# Substitutions in a minibinder against a Lactococcus GNAT acetyltransferase

The target was a GNAT family acetyltransferase from Lactococcus.

Target sequence: MTIKHTRDNLSPVYHQSLSIRHAVFVKEQQVPLTLEIDQNEAYCIHFVLFDDADTPVATLRILPDKSGKQALIQRVATLKPYRGKGYAFDLMTEALAFLKTQQIELAELHAQLEAIPFYEKLGFTSFGDEFLDADIKHLAMKKTV

Starting binder sequence: QILDLKDKIEAIVDFIKYYFGDSKEMEKILRLIEESNYDPEDKLDLFIWQAISFYYEKEKYKKELKEKQ

In silico complex, binder last:
């Protein structure tokens, strides 16, 4: 298992992140391409997990805030055939360790309600009120890094 | 349908090269998409995605230059 990250949108790692997001969000979940891509793309650090066969199977992106003290974790996705193998957990663990090396103090994410137990195992706690994003209920969650 | 999609892919690849220039990094990414086993419609999406992503990189760079003025 290998995890790579990039800020460079012309790198092969970024392309592999796009391919996973396209498969999961655009094809499987039918999110319009123009909504999945946003202007934050240029400000993110993109992570890709490769399995032992060097297949890119899971991704996420990290959006640091302007203070440099907080970051939002977004676009967490695992290719369907590779789900249930712990890859998303391993990827999140590596991303959290990376945030610590960057002097980030707080990680935040917006979880669909069904994903809350997964993020609780990673040490996130929910806060605030439920909200709708794309007509799906979400809850903000945070973790001190 | 396959011919129409091939024409669209060629047009977007030509557009990317014209507006974003030739570089080793750009050529490598375009080749990765072209040589993949993706369906032609998926390839088109990925070429469009790469073009939009590069556009956002250029907009960020222009904004940073203005902030240094």

All structures and outcomes reported here were computed with a structural model, and none was confirmed by measurement.

## Helix 1 and the middle of helix 3

The first mutant carried F15Y in binder helix 1, where Phe15 had no steady contact with the target. It came out behind the starting design, the initial reference, in the prediction. Tyr15 was no more engaged, and small gains along helix 3 did not explain the decline.

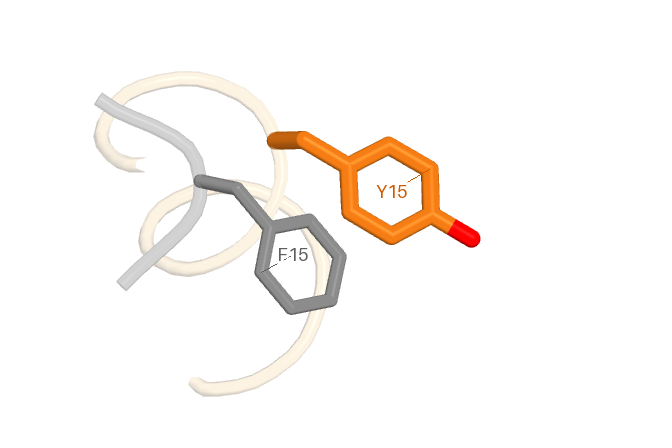
F15Y, with the old side chain in gray and the new in orange; target residues, otherwise blue, lie too far away to appear. Throughout, dashed lines are the polar contacts of just the one model drawn; the text counts only contacts that most of the models share.

S53D altered a helix 3 serine that hydrogen-bonded to target Asn9 and Tyr14 and packed against the latter. This mutant came out far behind, and no reliable binding pose was predicted. The site probably suited a small, neutral hydroxyl better than a carboxylate, which is costly to bury and would lie near target Glu41.

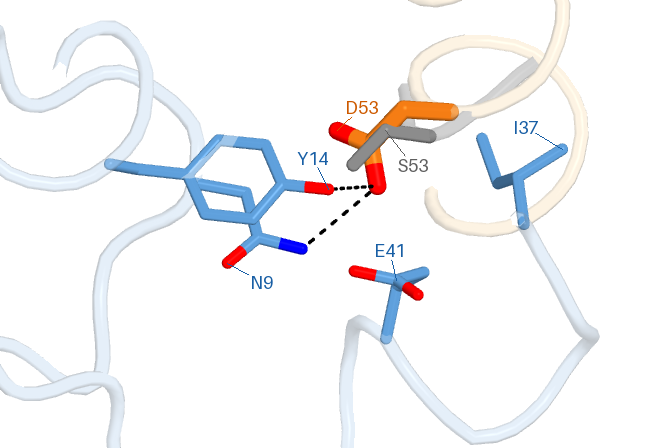
S53D with target Asn9, Tyr14, Ile37 and Glu41.

Q50H replaced a glutamine that hydrogen-bonded to the backbone of target Asn9. The prediction placed the mutant ahead, and it became the reference. His50 packed against target Tyr14, His15 and Leu18 and hydrogen-bonded to His15. Its ring apparently offered a broad packing surface while retaining polar character.

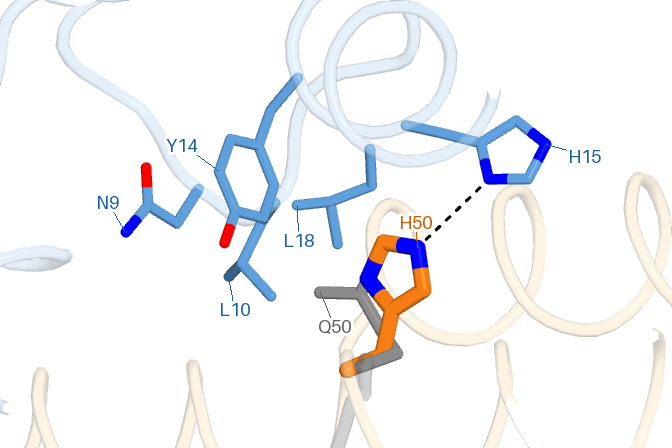
Q50H with target Asn9, Leu10, Tyr14, His15 and Leu18.

L46K and S53A were combined, changing a leucine that rested on target His22 and the serine bonded to target Asn9 and Tyr14. The pair came out behind. Lys46 touched target Ser19 and hydrogen-bonded to His22, while Ala53 lay against the serine's former partners without its hydrogen bonds. The missing hydroxyl was a plausible cause, although the substitutions were not separated.

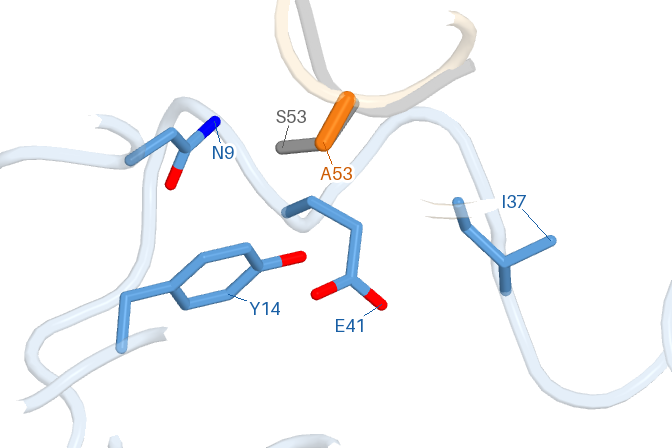
S53A with target Asn9, Tyr14, Ile37 and Glu41.

## Helix 2

In L32M, methionine replaced a leucine lying against target His15. The mutant came out about level with the reference and was not retained. Met32 kept the contact, suggesting that either hydrophobic side chain could cover this patch.

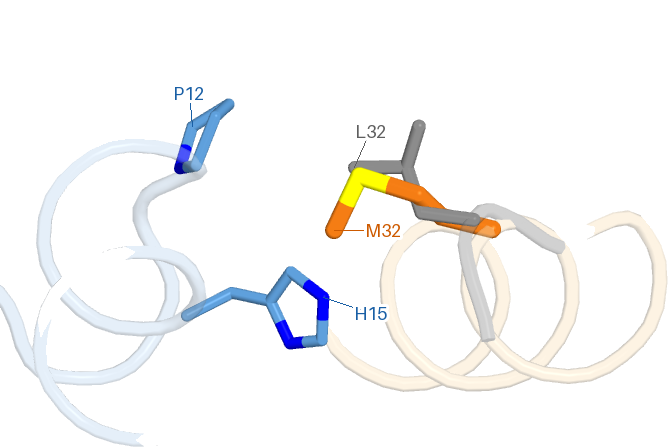
L32M with target Pro12 and His15.

K28N and I29G changed neighboring residues that packed on target Pro12 and Leu10, respectively. Together they came out behind in the prediction. Neither replacement held a steady contact, and binder His50 lost its packing with target Tyr14 and Leu18. Reduced hydrophobic coverage or glycine's tendency to destabilize helices may have contributed, but neither substitution could be blamed individually.

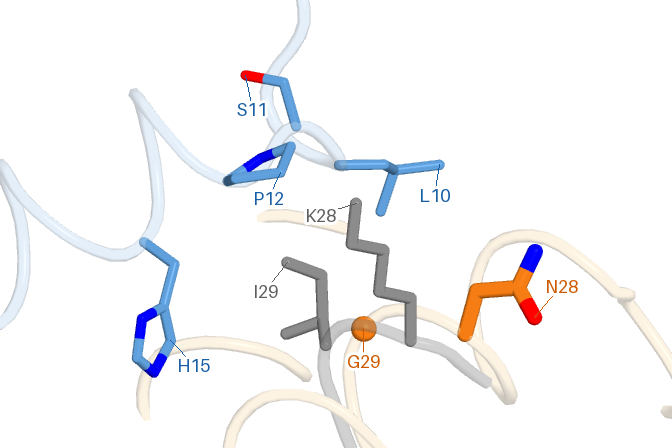
K28N and I29G with target Leu10, Ser11, Pro12 and His15.

## Helix 3 and the preceding loop

I52Q exchanged an isoleucine resting on target Ile37 for glutamine. This mutant came out far ahead and became the reference, carrying Q50H with it. Gln52 still packed on target Ile37, so the differences lay elsewhere. Binder Leu46 reached target Leu18, Trp49 hydrogen-bonded to the backbone of target Leu33, and Tyr56 regained a contact with target Ile37, while binder Ile48 left target Leu33. An unbranched side chain may have let the helix settle more favorably.

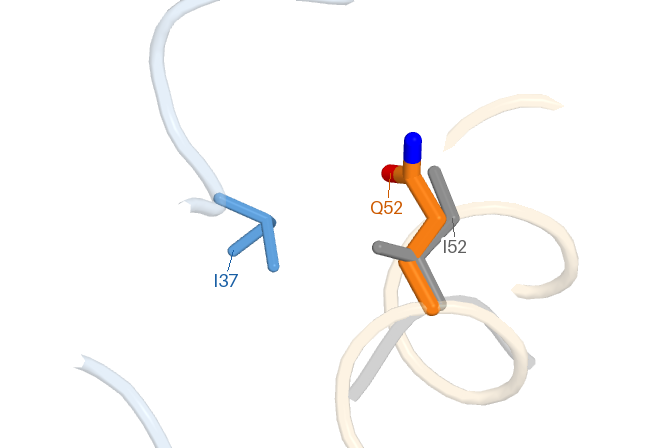
I52Q beside target Ile37.

Y56E removed a ring that spanned target Ile37, Asp38 and Gln39. The prediction put this mutant far behind. Glu56 only grazed target Asp38, Gln39 and Ala42, and binder Leu46 and Trp49 also lost contacts. In this sequence, a smaller, negative side chain seemed a poor cover for a patch that was partly hydrophobic and partly acidic.

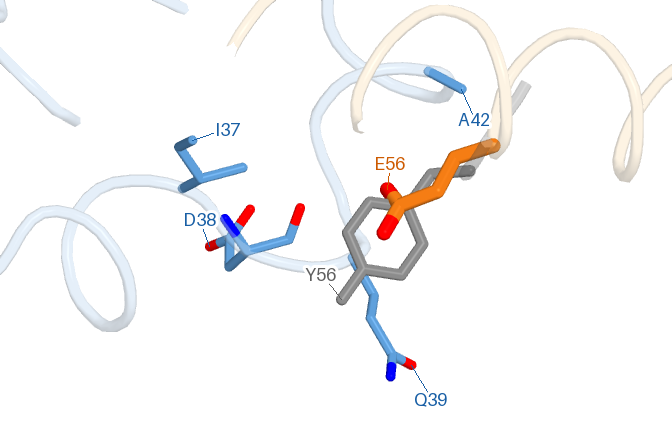
Y56E with target Ile37, Asp38, Gln39 and Ala42.

S53V returned to the serine that hydrogen-bonded to target Asn9 and Tyr14. It came out behind the reference. Valine packed against both residues but, like alanine, lacked the hydrogen bonds. As the sole substitution, it gave firmer support to the inference that the hydroxyl mattered.

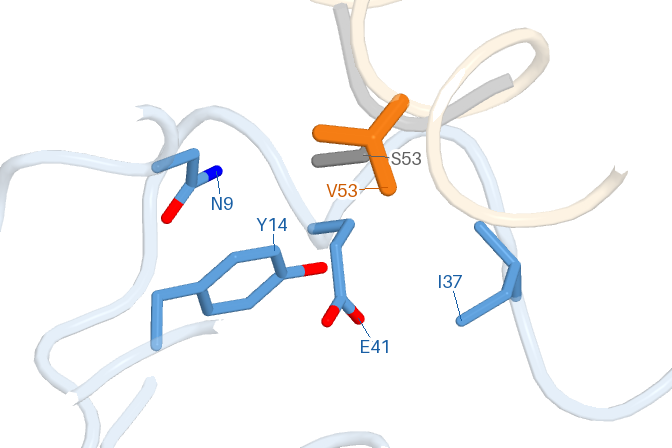
S53V with target Asn9, Tyr14, Ile37 and Glu41.

D42Y replaced an aspartate that touched target His22 and formed a salt bridge with target Lys27. The mutant came out far behind, and the model could not place it dependably on the target. Tyrosine removed the complementary charge and added bulk, either of which could have unsettled this end of the helix.

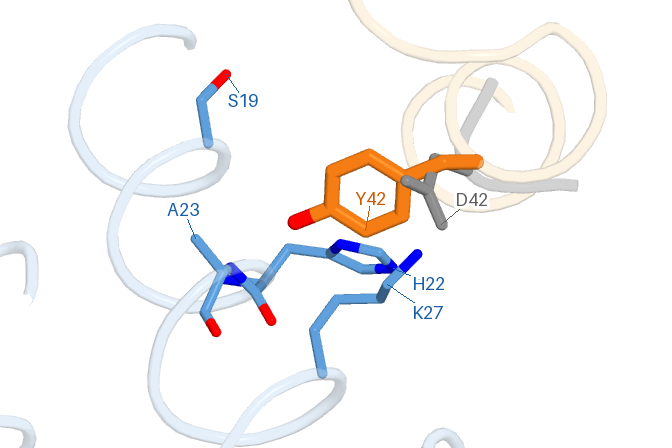
D42Y laid onto the reference pose, with target Ser19, His22, Ala23 and Lys27.

Y38H and K60Y were introduced together. Tyr38, in the binder's loop, hydrogen-bonded to target Ser19, while Lys60 packed on target Ala42 and Tyr43 and hydrogen-bonded to the Ala42 backbone. In the prediction the pair came out far behind. His38 preserved the bond to Ser19, whereas Tyr60 kept only the Tyr43 contact. This made position 60 the likelier cause, though it was not isolated and helix 2 contacts also shifted.

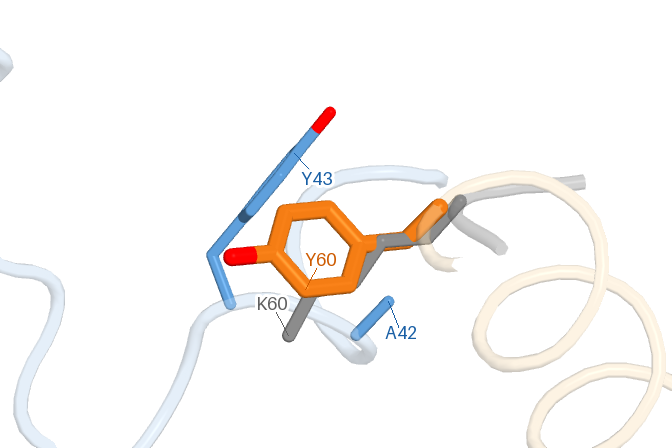
K60Y with target Ala42 and Tyr43.

The next mutant paired L46Y, at a leucine against target Leu18 and His22, with Y56V, at the tyrosine over target Ile37, Asp38 and Gln39. It came out far behind and yielded no trustworthy pose. Crowding at position 46, lost coverage at position 56, or both could have been responsible.

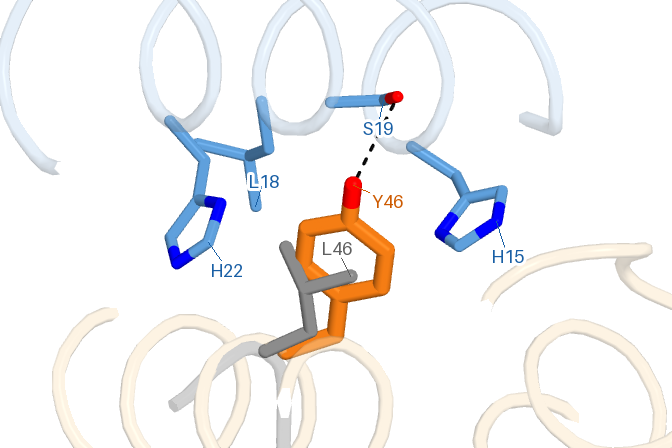
L46Y with target His15, Leu18, Ser19 and His22.

W49L and E57D each shortened a side chain. Trp49 touched target Leu18, Arg21, His22, Val26, Leu33, Glu36 and Ile37 and hydrogen-bonded to the Leu33 backbone, while Glu57 hydrogen-bonded to target Asn9 and packed on it and Ala42. The mutant came out ahead, and both substitutions entered the reference.

Leu49 retained target His22, Leu33, Glu36 and Ile37, and Asp57 kept only the hydrogen bond. Binder Ile48 regained target Leu33 and binder Leu32 reached target Pro12, but other contacts, including the loop's bond to target Ser19, disappeared. Smaller residues may have seated the helix more comfortably, although the contacts did not clearly explain the gain and neither substitution was tested alone.

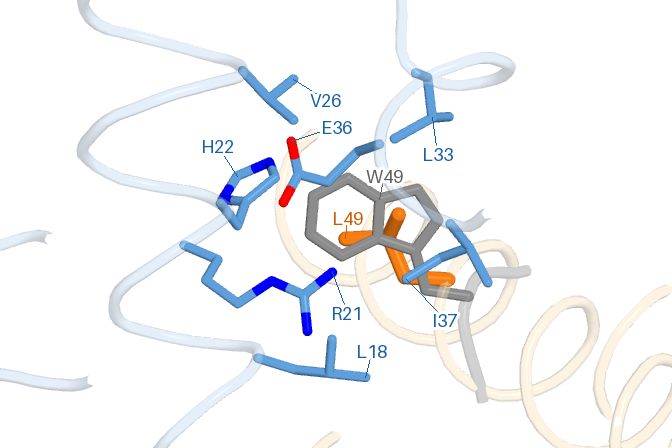
W49L with target Leu18, Arg21, His22, Val26, Leu33, Glu36 and Ile37.

D57R reversed the charge of the aspartate bonded to target Asn9. It came out roughly even in the prediction, so Asp57 stayed. Arg57 traded the hydrogen bond for a salt bridge with target Asp8 and packing on target Asn9 and Leu10, an apparently equal exchange.

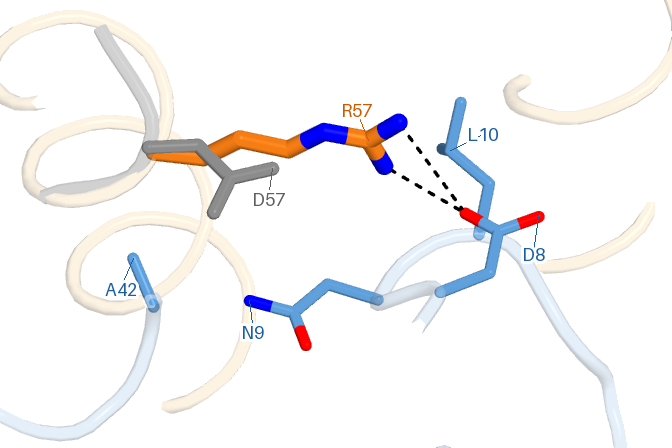
D57R with target Asp8, Asn9, Leu10 and Ala42.

## Position 56 and residues outside the interface

K17I, at a helix 1 lysine with no steady target contact, was combined with Y56E, at the ring covering target Ile37, Asp38 and Gln39. The combination came out far behind. Ile17 stayed out of the interface, Glu56 touched only Asp38 and Gln39, and binder Ser53 and Phe54 lost their interactions with target Asn9. The result resembled Y56E alone, though K17I may have contributed.

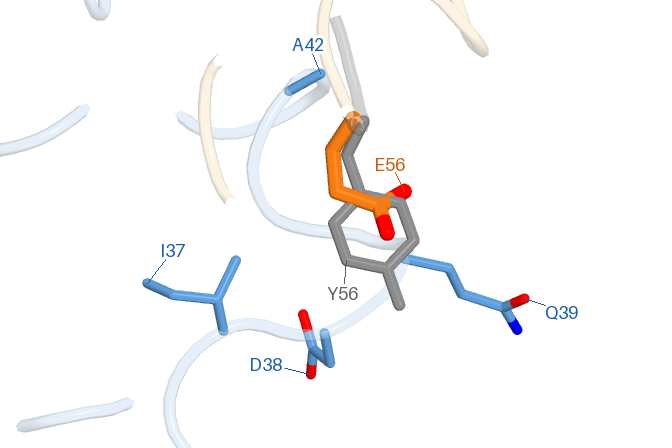
Y56E in the mutant also carrying K17I, with target Ile37, Asp38, Gln39 and Ala42.

Y56E, again removing the ring from those target residues, was then paired with A51R, at a helix 3 alanine without steady target contact. This mutant came out about level and was not adopted. Glu56 again touched only target Asp38 and Gln39, and Arg51 made no lasting contact, so the contacts did not explain the difference. Arginine may have offset the added negative charge or stabilized the helix. The cost of losing Tyr56 appeared to depend on the surrounding sequence.

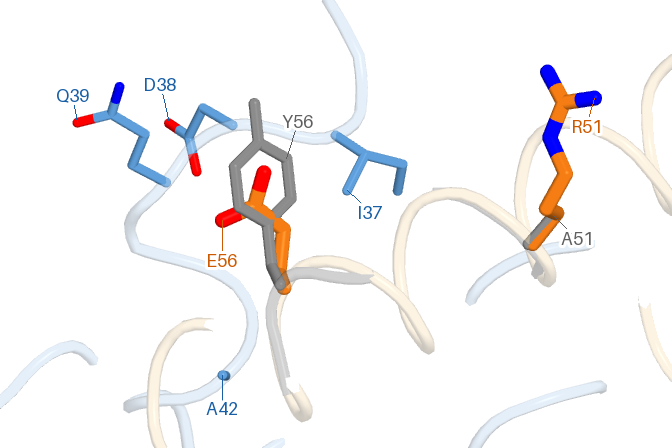
Y56E and A51R with target Ile37, Asp38, Gln39 and Ala42.

## The interface as a whole

The best design carried W49L, Q50H, I52Q and E57D. It came out far ahead of the starting design, with a confidently predicted interface.

Final binder sequence: QILDLKDKIEAIVDFIKYYFGDSKEMEKILRLIEESNYDPEDKLDLFILHAQSFYYDKEKYKKELKEKQ

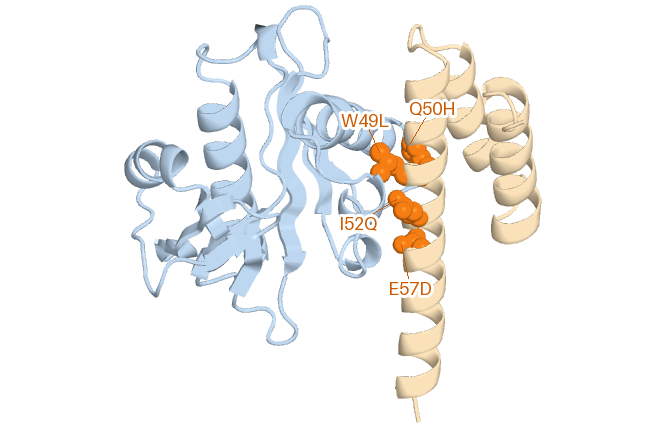
The final complex, with the target in pale blue, the binder in pale orange and the substituted side chains as orange spheres.

The predictions favored an interface carried by binder helix 3. It called for a small hydroxyl at position 53 to bond with target Asn9 and Tyr14, an acid at 42 facing target Lys27, and a polar ring at 50 against target Tyr14, His15 and Leu18. Glutamine was preferred to isoleucine at 52, beside target Ile37. Leucines served at 46 and 49 around target His22, the latter supported only together with Asp57. Tyrosine at 56 and lysine at 60 were the safer choices over target Ile37 to Tyr43, while position 57 accepted either aspartate or arginine. On helix 2, Lys28, Ile29 and leucine or methionine at 32 supplied packing against target Leu10, Pro12 and His15.

The predictions argued against aspartate or a nonpolar residue at 53, tyrosine at 42 or 15, and trimming positions 28 and 29 together. Glutamate at 56 was tolerated only alongside Arg51, and tyrosines at 46 and 60 remained suspect, having appeared only in unfavorable pairs.